# Swapping side chains on a minibinder against a DUF1653 protein

The target is a DUF1653 domain-containing protein from Micrococcales, possibly just one domain of it.

Target sequence: MRCMALMLIKPGVYAHFKGRRYEVIGVGRHSETQEEFVFYRKLYGDRSYWVRPAAMFTEHIVCDDYSGPRFFAIDP

Starting binder, 92 residues: GNNSSDYSYEVKVIPFGKKKVVVVFDENEVFIFLMDPKGEAHEVSRIRLSDYPGKKSKKLSKNDKKEAVVDGDYVYVYVNGVLIVKEKLPPQ

The predicted pose of the binder on its target:
Amino acid sequence: MRCMALMLIKPGVYAHFKGRRYEVIGVGRHSETQEEFVFYRKLYGDRSYWVRPAAMFTEHIVCDDYSGPRFFAIDP
Amino acid sequence: GNNSSDYSYEVKVIPFGKKKVVVVFDENEVFIFLMDPKGEAHEVSRIRLSDYPGKKSKKLSKNDKKEAVVDGDYVYVYVNGVLIVKEKLPPQ
């Protein structure tokens, strides 16, 4: 099975809009719900690994001081 | 606050040759993926926690100790020291 839609989220370093950094290591899909997930690692603190729905990783947020992507890729 | 809802799940990542074994701990299930070098992960196993032997608790919390190791072609998953998954990984 191939996750073609997940090509839009490439492995690499991303910043959360509040400044913390994360490394995306890959993507996957839930076999029953077809929901897509992003696998990532914190680049701070305990450097633990986490997974999050791709929709929430790529969402646009609007709050008092910011309007833009929740996570955005950082140039190397 | 008490609002500790997190849309992220705890994950363990273990090398397996040029691939990675990725174990996702959800409140009710454990998911195991095999991730290729390009970062594309495919689900290889799903275990409902109500099905594992020796433990009748059906929900994981953040206080449960979660471990995963790969030995040979098998992945072993433990919760609080109890083996809940022994799964043979697909051939490389």

The site lies mainly on the target's strands, spanning Ile25 to His30, Phe39 and Tyr49 to Pro53, with the Ser31–Glu32 loop and the amino terminus alongside. None of these binders has been made or tested, so all structures and outcomes are predictions.

Every swap is in the binder, and each design is built from and compared with the reference, the best design so far.

## Aspartate in place of Ser4

Q: Loop residue Ser4 has no steady contact with the target. What does aspartate do here?

A: The design ranks better and becomes the reference. Asp4 forms salt bridges with target Arg52 and Arg70, so its negative charge probably anchors the loop to this basic patch.

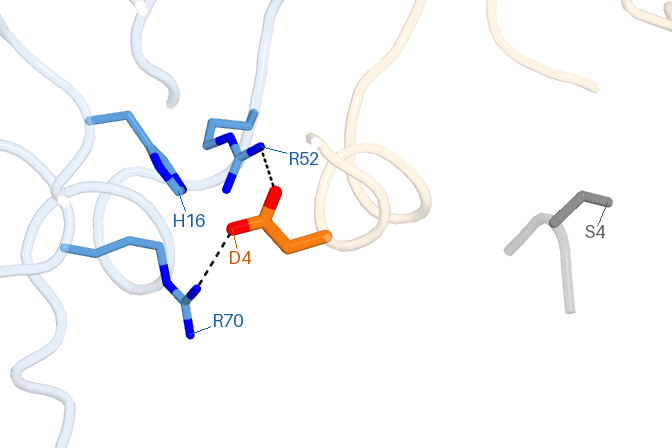
Aspartate (orange) in place of Ser4 (gray), with target His16, Arg52 and Arg70 (blue). In every panel, a dashed line is a polar contact in that particular model; the text follows the consensus of the predictions, so the two can differ.

## Threonine in place of Val13

Q: Val13, in the first strand, rests against target Ile25 and Tyr49. How does the similarly shaped threonine fare?

A: It ranks worse and is dropped. The binder takes a different pose, with Thr13 hydrogen-bonding to target His30. A hydroxyl may suit the original nonpolar patch poorly.

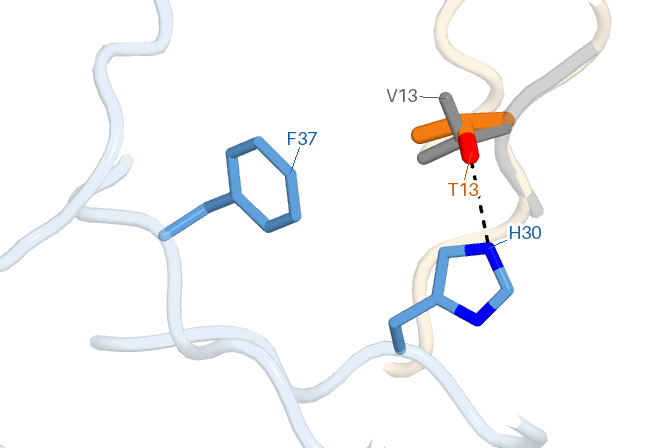
Threonine in place of Val13, with target His30 and Phe37.

## Phenylalanine in place of Tyr9

Q: Tyr9 pairs backbone to backbone with target Val51 and leans on it. What if it becomes phenylalanine?

A: The ranking is far worse, so Tyr9 stays. The pose changes, putting Phe9 against target Gly26, Val27, Gly28 and Phe39. The original contacts do not explain why the hydroxyl should matter.

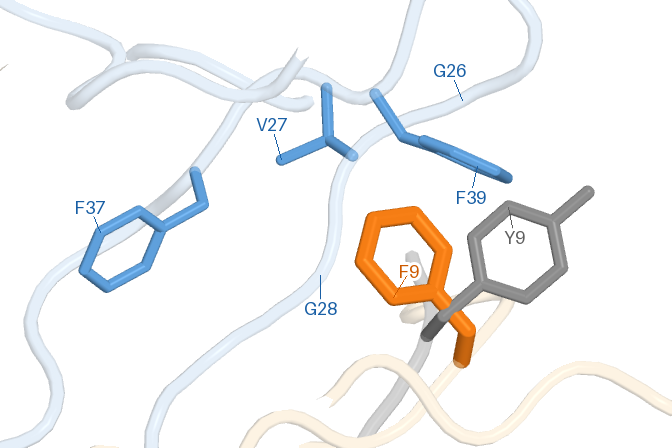
Phenylalanine in place of Tyr9, with target Gly26, Val27, Gly28 and Phe39.

## Aspartate in place of Glu40

Q: Glu40, in the fourth strand, lies against target Arg2 and Leu6 and hydrogen-bonds to the Cys3 backbone. What happens with aspartate?

A: This design ranks far worse and is set aside. Asp40 only grazes target Val27. The charge is unchanged, but the shorter side chain apparently cannot reach the target's amino terminus.

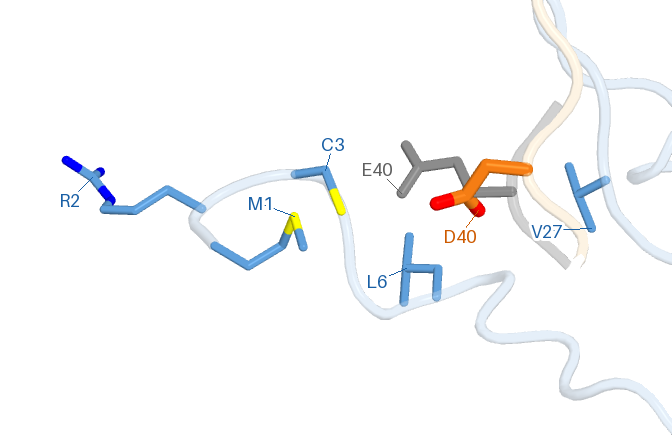
Aspartate in place of Glu40, with target Arg2, Cys3, Leu6 and Val27.

## Histidine in place of Ala41

Q: Ala41 pairs with the backbone of target Val27 and touches Phe39. How does histidine do?

A: Far worse, and Ala41 remains. No reliable pose emerges, perhaps because the ring cannot fit where the two backbones meet.

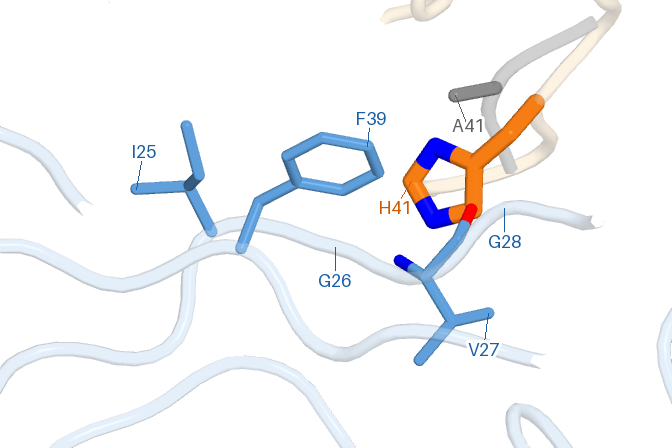
Histidine in place of Ala41, overlaid on the earlier pose, with target Val27 and Phe39.

## Proline in place of Glu10

Q: Glu10, in the first strand, sits against target Trp50. What does proline bring?

A: A better ranking, making this the reference. Pro10 keeps the Trp50 contact, and binder Ser8 gains a hydrogen bond to target Arg52. Proline's nonpolar ring plausibly suits the indole and may stiffen the strand.

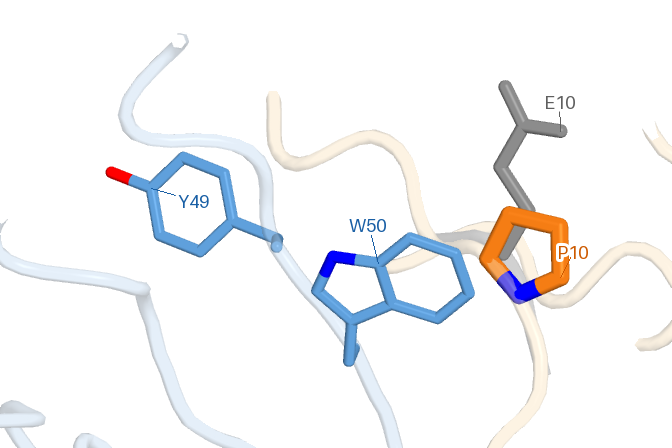
Proline in place of Glu10, with target Tyr49 and Trp50.

## Asparagine in place of Ser5, alanine in place of Val11, arginine in place of Lys20

Q: Ser5 brushes target Arg52, and Lys20 has no steady partner. Val11 contacts target Phe39, Tyr49, Trp50 and Val51, pairing with the Tyr49 backbone. What do these swaps do together?

A: The design ranks about the same, and the reference stands. Ala11 keeps only its Tyr49 contacts, Asn5 has no steady partner, and Arg20 skims target Ile25. The surviving backbone pairing may be why a smaller residue is tolerated at 11.

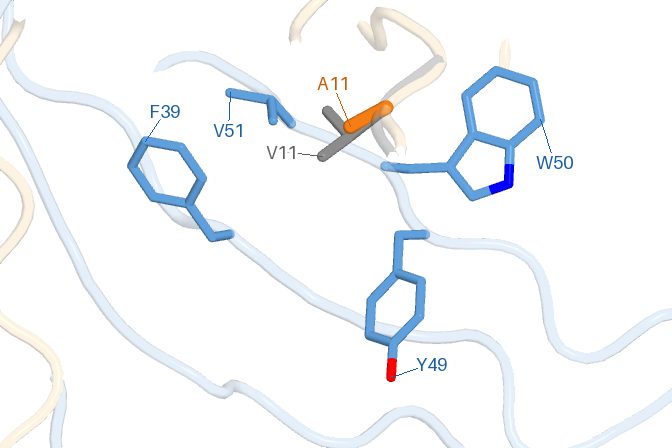
Alanine in place of Val11, with target Phe39, Tyr49, Trp50 and Val51.

## Arginine in place of Tyr7, leucine in place of Tyr9 and Glu43

Q: Tyr7 touches target Met56, Tyr9 pairs with and leans on Val51, and Glu43 hydrogen-bonds to the side chain and backbone of Ser31. How does the combination rank?

A: Worse, so it is not kept. Arg7 still meets Met56 and Leu9 retains only the backbone pairing, while Leu43 merely grazes target His30. Losing the Ser31 bonds may contribute, though no swap is isolated.

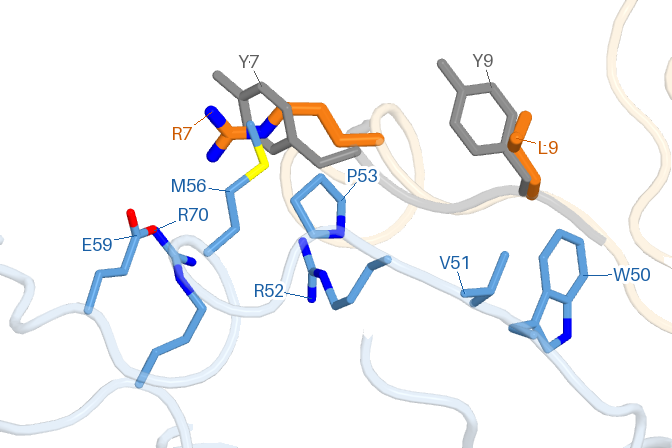
Arginine in place of Tyr7 and leucine in place of Tyr9, with target Val51, Arg52 and Met56.

## Glutamate in place of Asp4, lysine in place of Val11, tyrosine in place of Phe31

Q: In the current reference, Asp4 hydrogen-bonds to target His16 and Arg52, Val11 sits among Phe39, Tyr49, Trp50 and Val51, and Phe31 rests on His30. What follows from changing all three?

A: The design ranks far worse and is discarded. Its pose is uncertain. Burying lysine's charge in a nonpolar patch is a plausible cause, but the other swaps cannot be cleared.

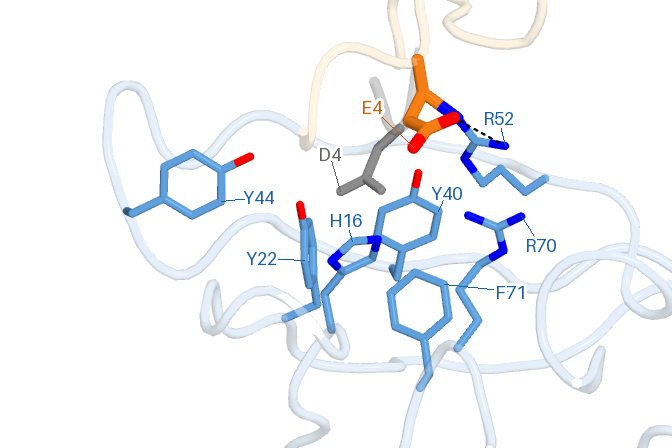
Glutamate in place of Asp4, with target His16, Arg52 and Arg70.

## Glutamine in place of Glu43

Q: Glu43 hydrogen-bonds to target Ser31. What changes with uncharged glutamine?

A: The ranking holds about level, leaving the reference as it is. Gln43 still bonds to the Ser31 backbone, suggesting that hydrogen bonding matters more here than charge.

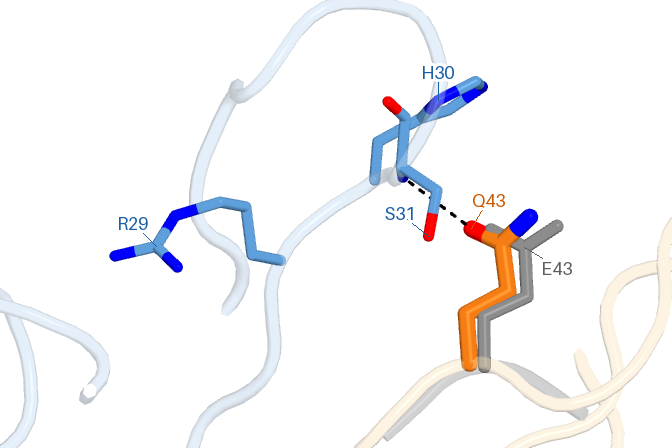
Glutamine in place of Glu43, with target Arg29, His30 and Ser31.

## Asparagine in place of Ser5

Q: Ser5 only brushes target Arg52. What does asparagine do on its own?

A: It ranks much the same and is not adopted. Asn5 finds no lasting contact, and there was probably little to lose.

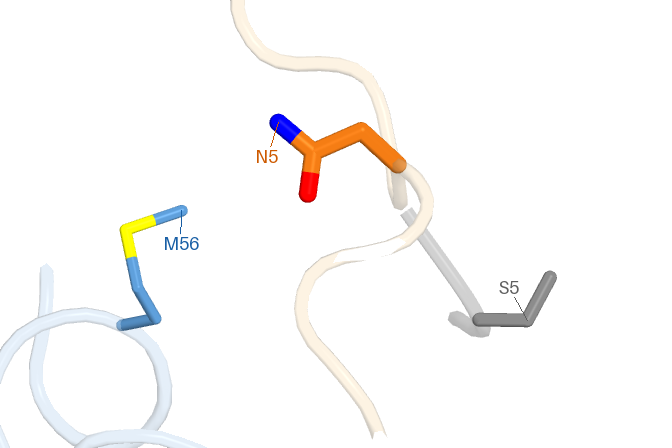
Asparagine in place of Ser5, with target Met56.

## Aspartate in place of Gly1

Q: Gly1, at the binder's tip, has no steady partner. Does an acid here matter?

A: The ranking hardly moves, and Gly1 stays. Asp1 just skims target Lys42 and Tyr44, perhaps because the chain end is too mobile to hold a salt bridge.

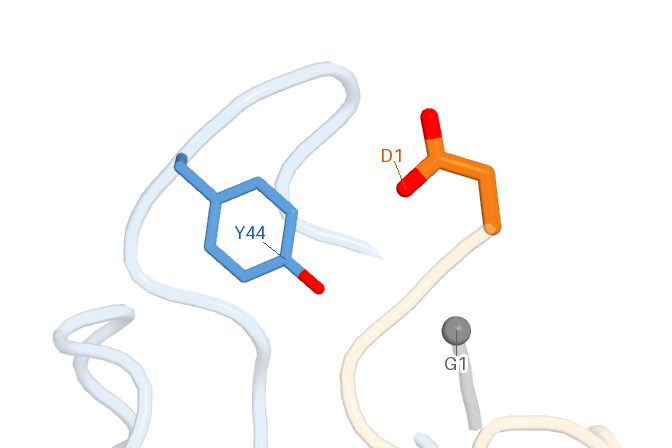
Aspartate in place of Gly1, with target Tyr44.

## Methionine in place of Ser5, tyrosine in place of Val22, proline in place of Glu43

Q: Ser5 brushes target Arg52, Val22 touches Phe39, and Glu43 bonds to Ser31. How do these replacements fare?

A: Together they rank far worse and are dropped. Met5 lies against target Tyr22, Tyr40, Lys42 and Trp50, while the binder's new Tyr22 meets target Ile25 and Phe39. Pro43 touches Ser31 without hydrogen bonding. That loss, or crowding at binder position 22, may outweigh the added packing.

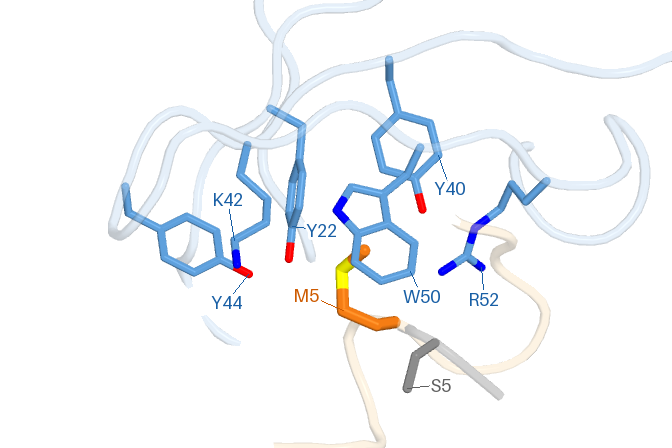
Methionine in place of Ser5, with target Tyr22, Tyr40, Lys42 and Trp50.

## Glycine in place of Tyr7

Q: Loop residue Tyr7 rests on target Met56. What if glycine removes the side chain?

A: The design ranks about level, and the reference is unchanged. Gly7 lightly touches target Val51 to Pro53 and Met56, so the ring seems to contribute little.

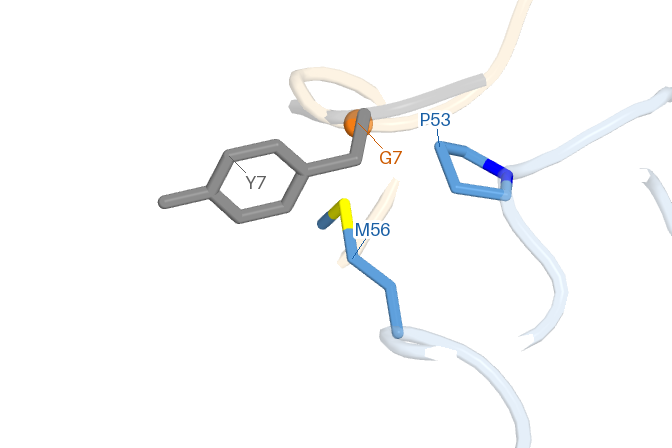
Glycine in place of Tyr7, with target Pro53 and Met56.

## Aspartate in place of Asn3

Q: Asn3 makes no steady target contact. What does aspartate do here?

A: With much the same ranking, the swap is left behind. Asp3 also lacks a partner, which probably leaves its charge unused.

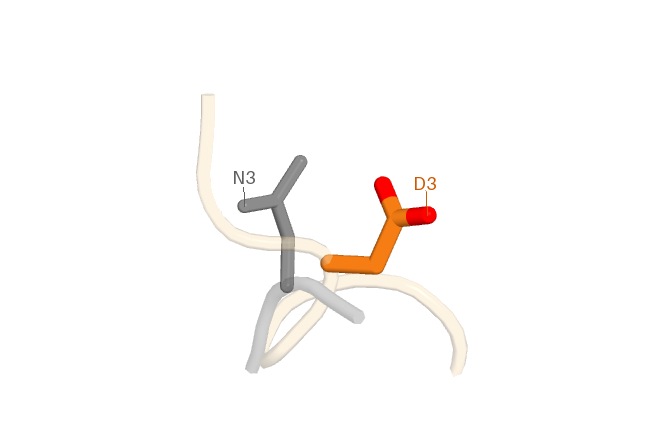
Aspartate in place of Asn3, with no target residue close enough to draw.

## Alanine in place of Glu43

Q: Glu43 hydrogen-bonds to target Ser31. How does alanine compare?

A: It ranks far worse and is rejected. No dependable pose is found. Since glutamine is tolerated, this position appears to need a polar group that reaches Ser31.

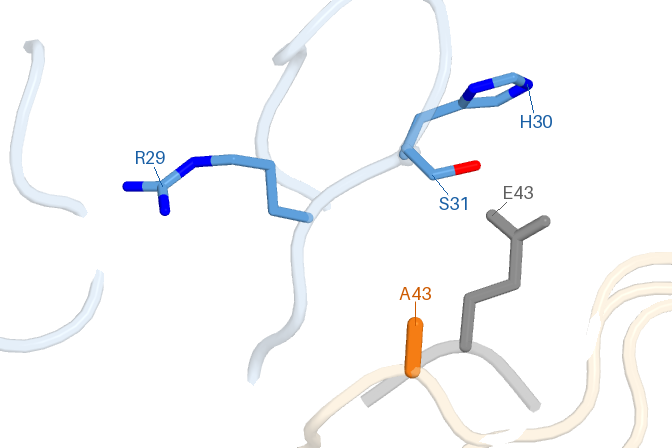
Alanine in place of Glu43, with target Arg29, His30 and Ser31.

## Leucine in place of Phe31, glutamine in place of Glu43 and Arg46

Q: Phe31 rests on target His30, Glu43 bonds to Ser31, and Arg46 bonds to Ser31 and forms a salt bridge with Glu32. What does this trio do?

A: The design ranks better and takes over as the reference. Leu31 keeps the His30 contact, Gln43 bonds to the Ser31 backbone, and Gln46 bonds to Glu32. Binder Glu29 gains a hydrogen bond to target His30, despite nearing the like-charged Glu32, and binder Phe33 gains contact with target Gly28. The fit here may be closer. Gln43 alone changed little, so the gain probably involves the other swaps, which cannot be separated.

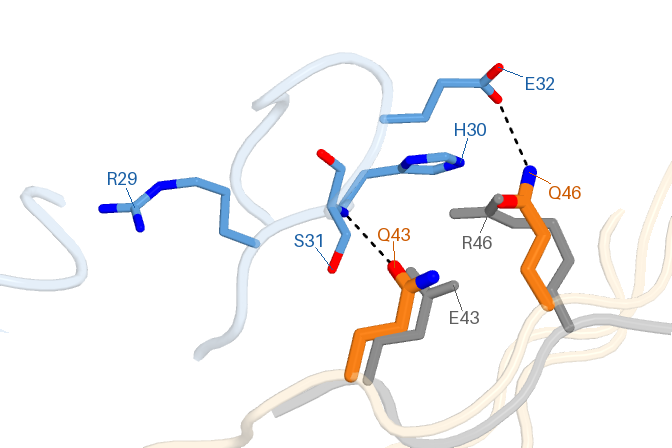
Glutamine in place of Glu43 and Arg46, with target His30, Ser31 and Glu32.

## Isoleucine in place of Phe33

Q: Phe33, in the third strand, covers target Gly28, Arg29 and Phe39. What happens with isoleucine?

A: The ranking is far worse, so Phe33 stays. Ile33 reaches only Phe39, and binder Leu31 loses target His30. A flat ring probably covers the surface at Gly28 better than a branched chain can.

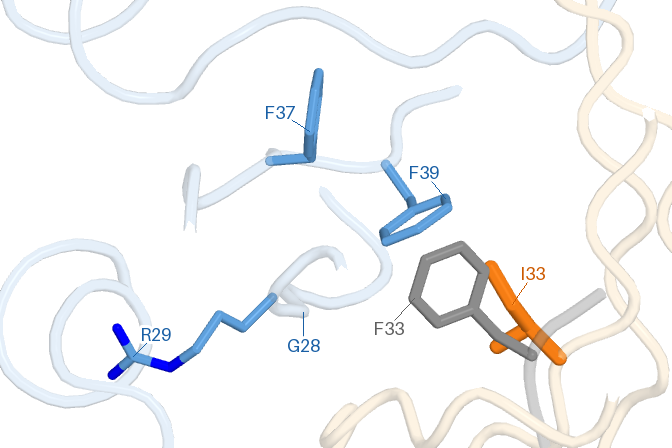
Isoleucine in place of Phe33, with target Gly28, Arg29 and Phe39.

## The final design

The overall best carries Asp4, Pro10, Leu31, Gln43 and Gln46. It ranks far better than the start, with a confidently predicted interface.

Final sequence: GNNDSDYSYPVKVIPFGKKKVVVVFDENEVLIFLMDPKGEAHQVSQIRLSDYPGKKSKKLSKNDKKEAVVDGDYVYVYVNGVLIVKEKLPPQ

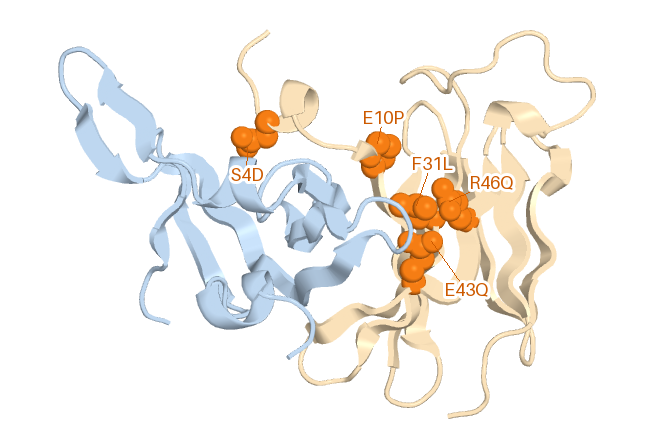
The final complex, with the target pale blue, the binder pale orange and the changed side chains as orange spheres.

## What this target wants

The predictions favor a binder that pairs backbones on both sides of the site: binder positions 9 and 11 with target Val51 and Tyr49, and 39 and 41 with target Val27. Nonpolar side chains fill the space between, notably Val13 on target Tyr49 and an aromatic ring at 33 over target Gly28 and Phe39. Tyrosine is favored at 9, proline at 10 against target Trp50, and a small residue at 41.

Around the rim, they favor aspartate at 4 near target Arg52, glutamate's reach at 40, and glutamate or glutamine at 43 for target Ser31. Leu31 and Gln46 are supported only as part of a combination. Binder positions 1, 3, 5 and 7 tolerate the single swaps tried.

The changes to avoid are a hydroxyl at 13, phenylalanine at 9, a shorter acid at 40, bulk at 41, isoleucine at 33, a nonpolar residue at 43 and, less certainly, a charge at 11.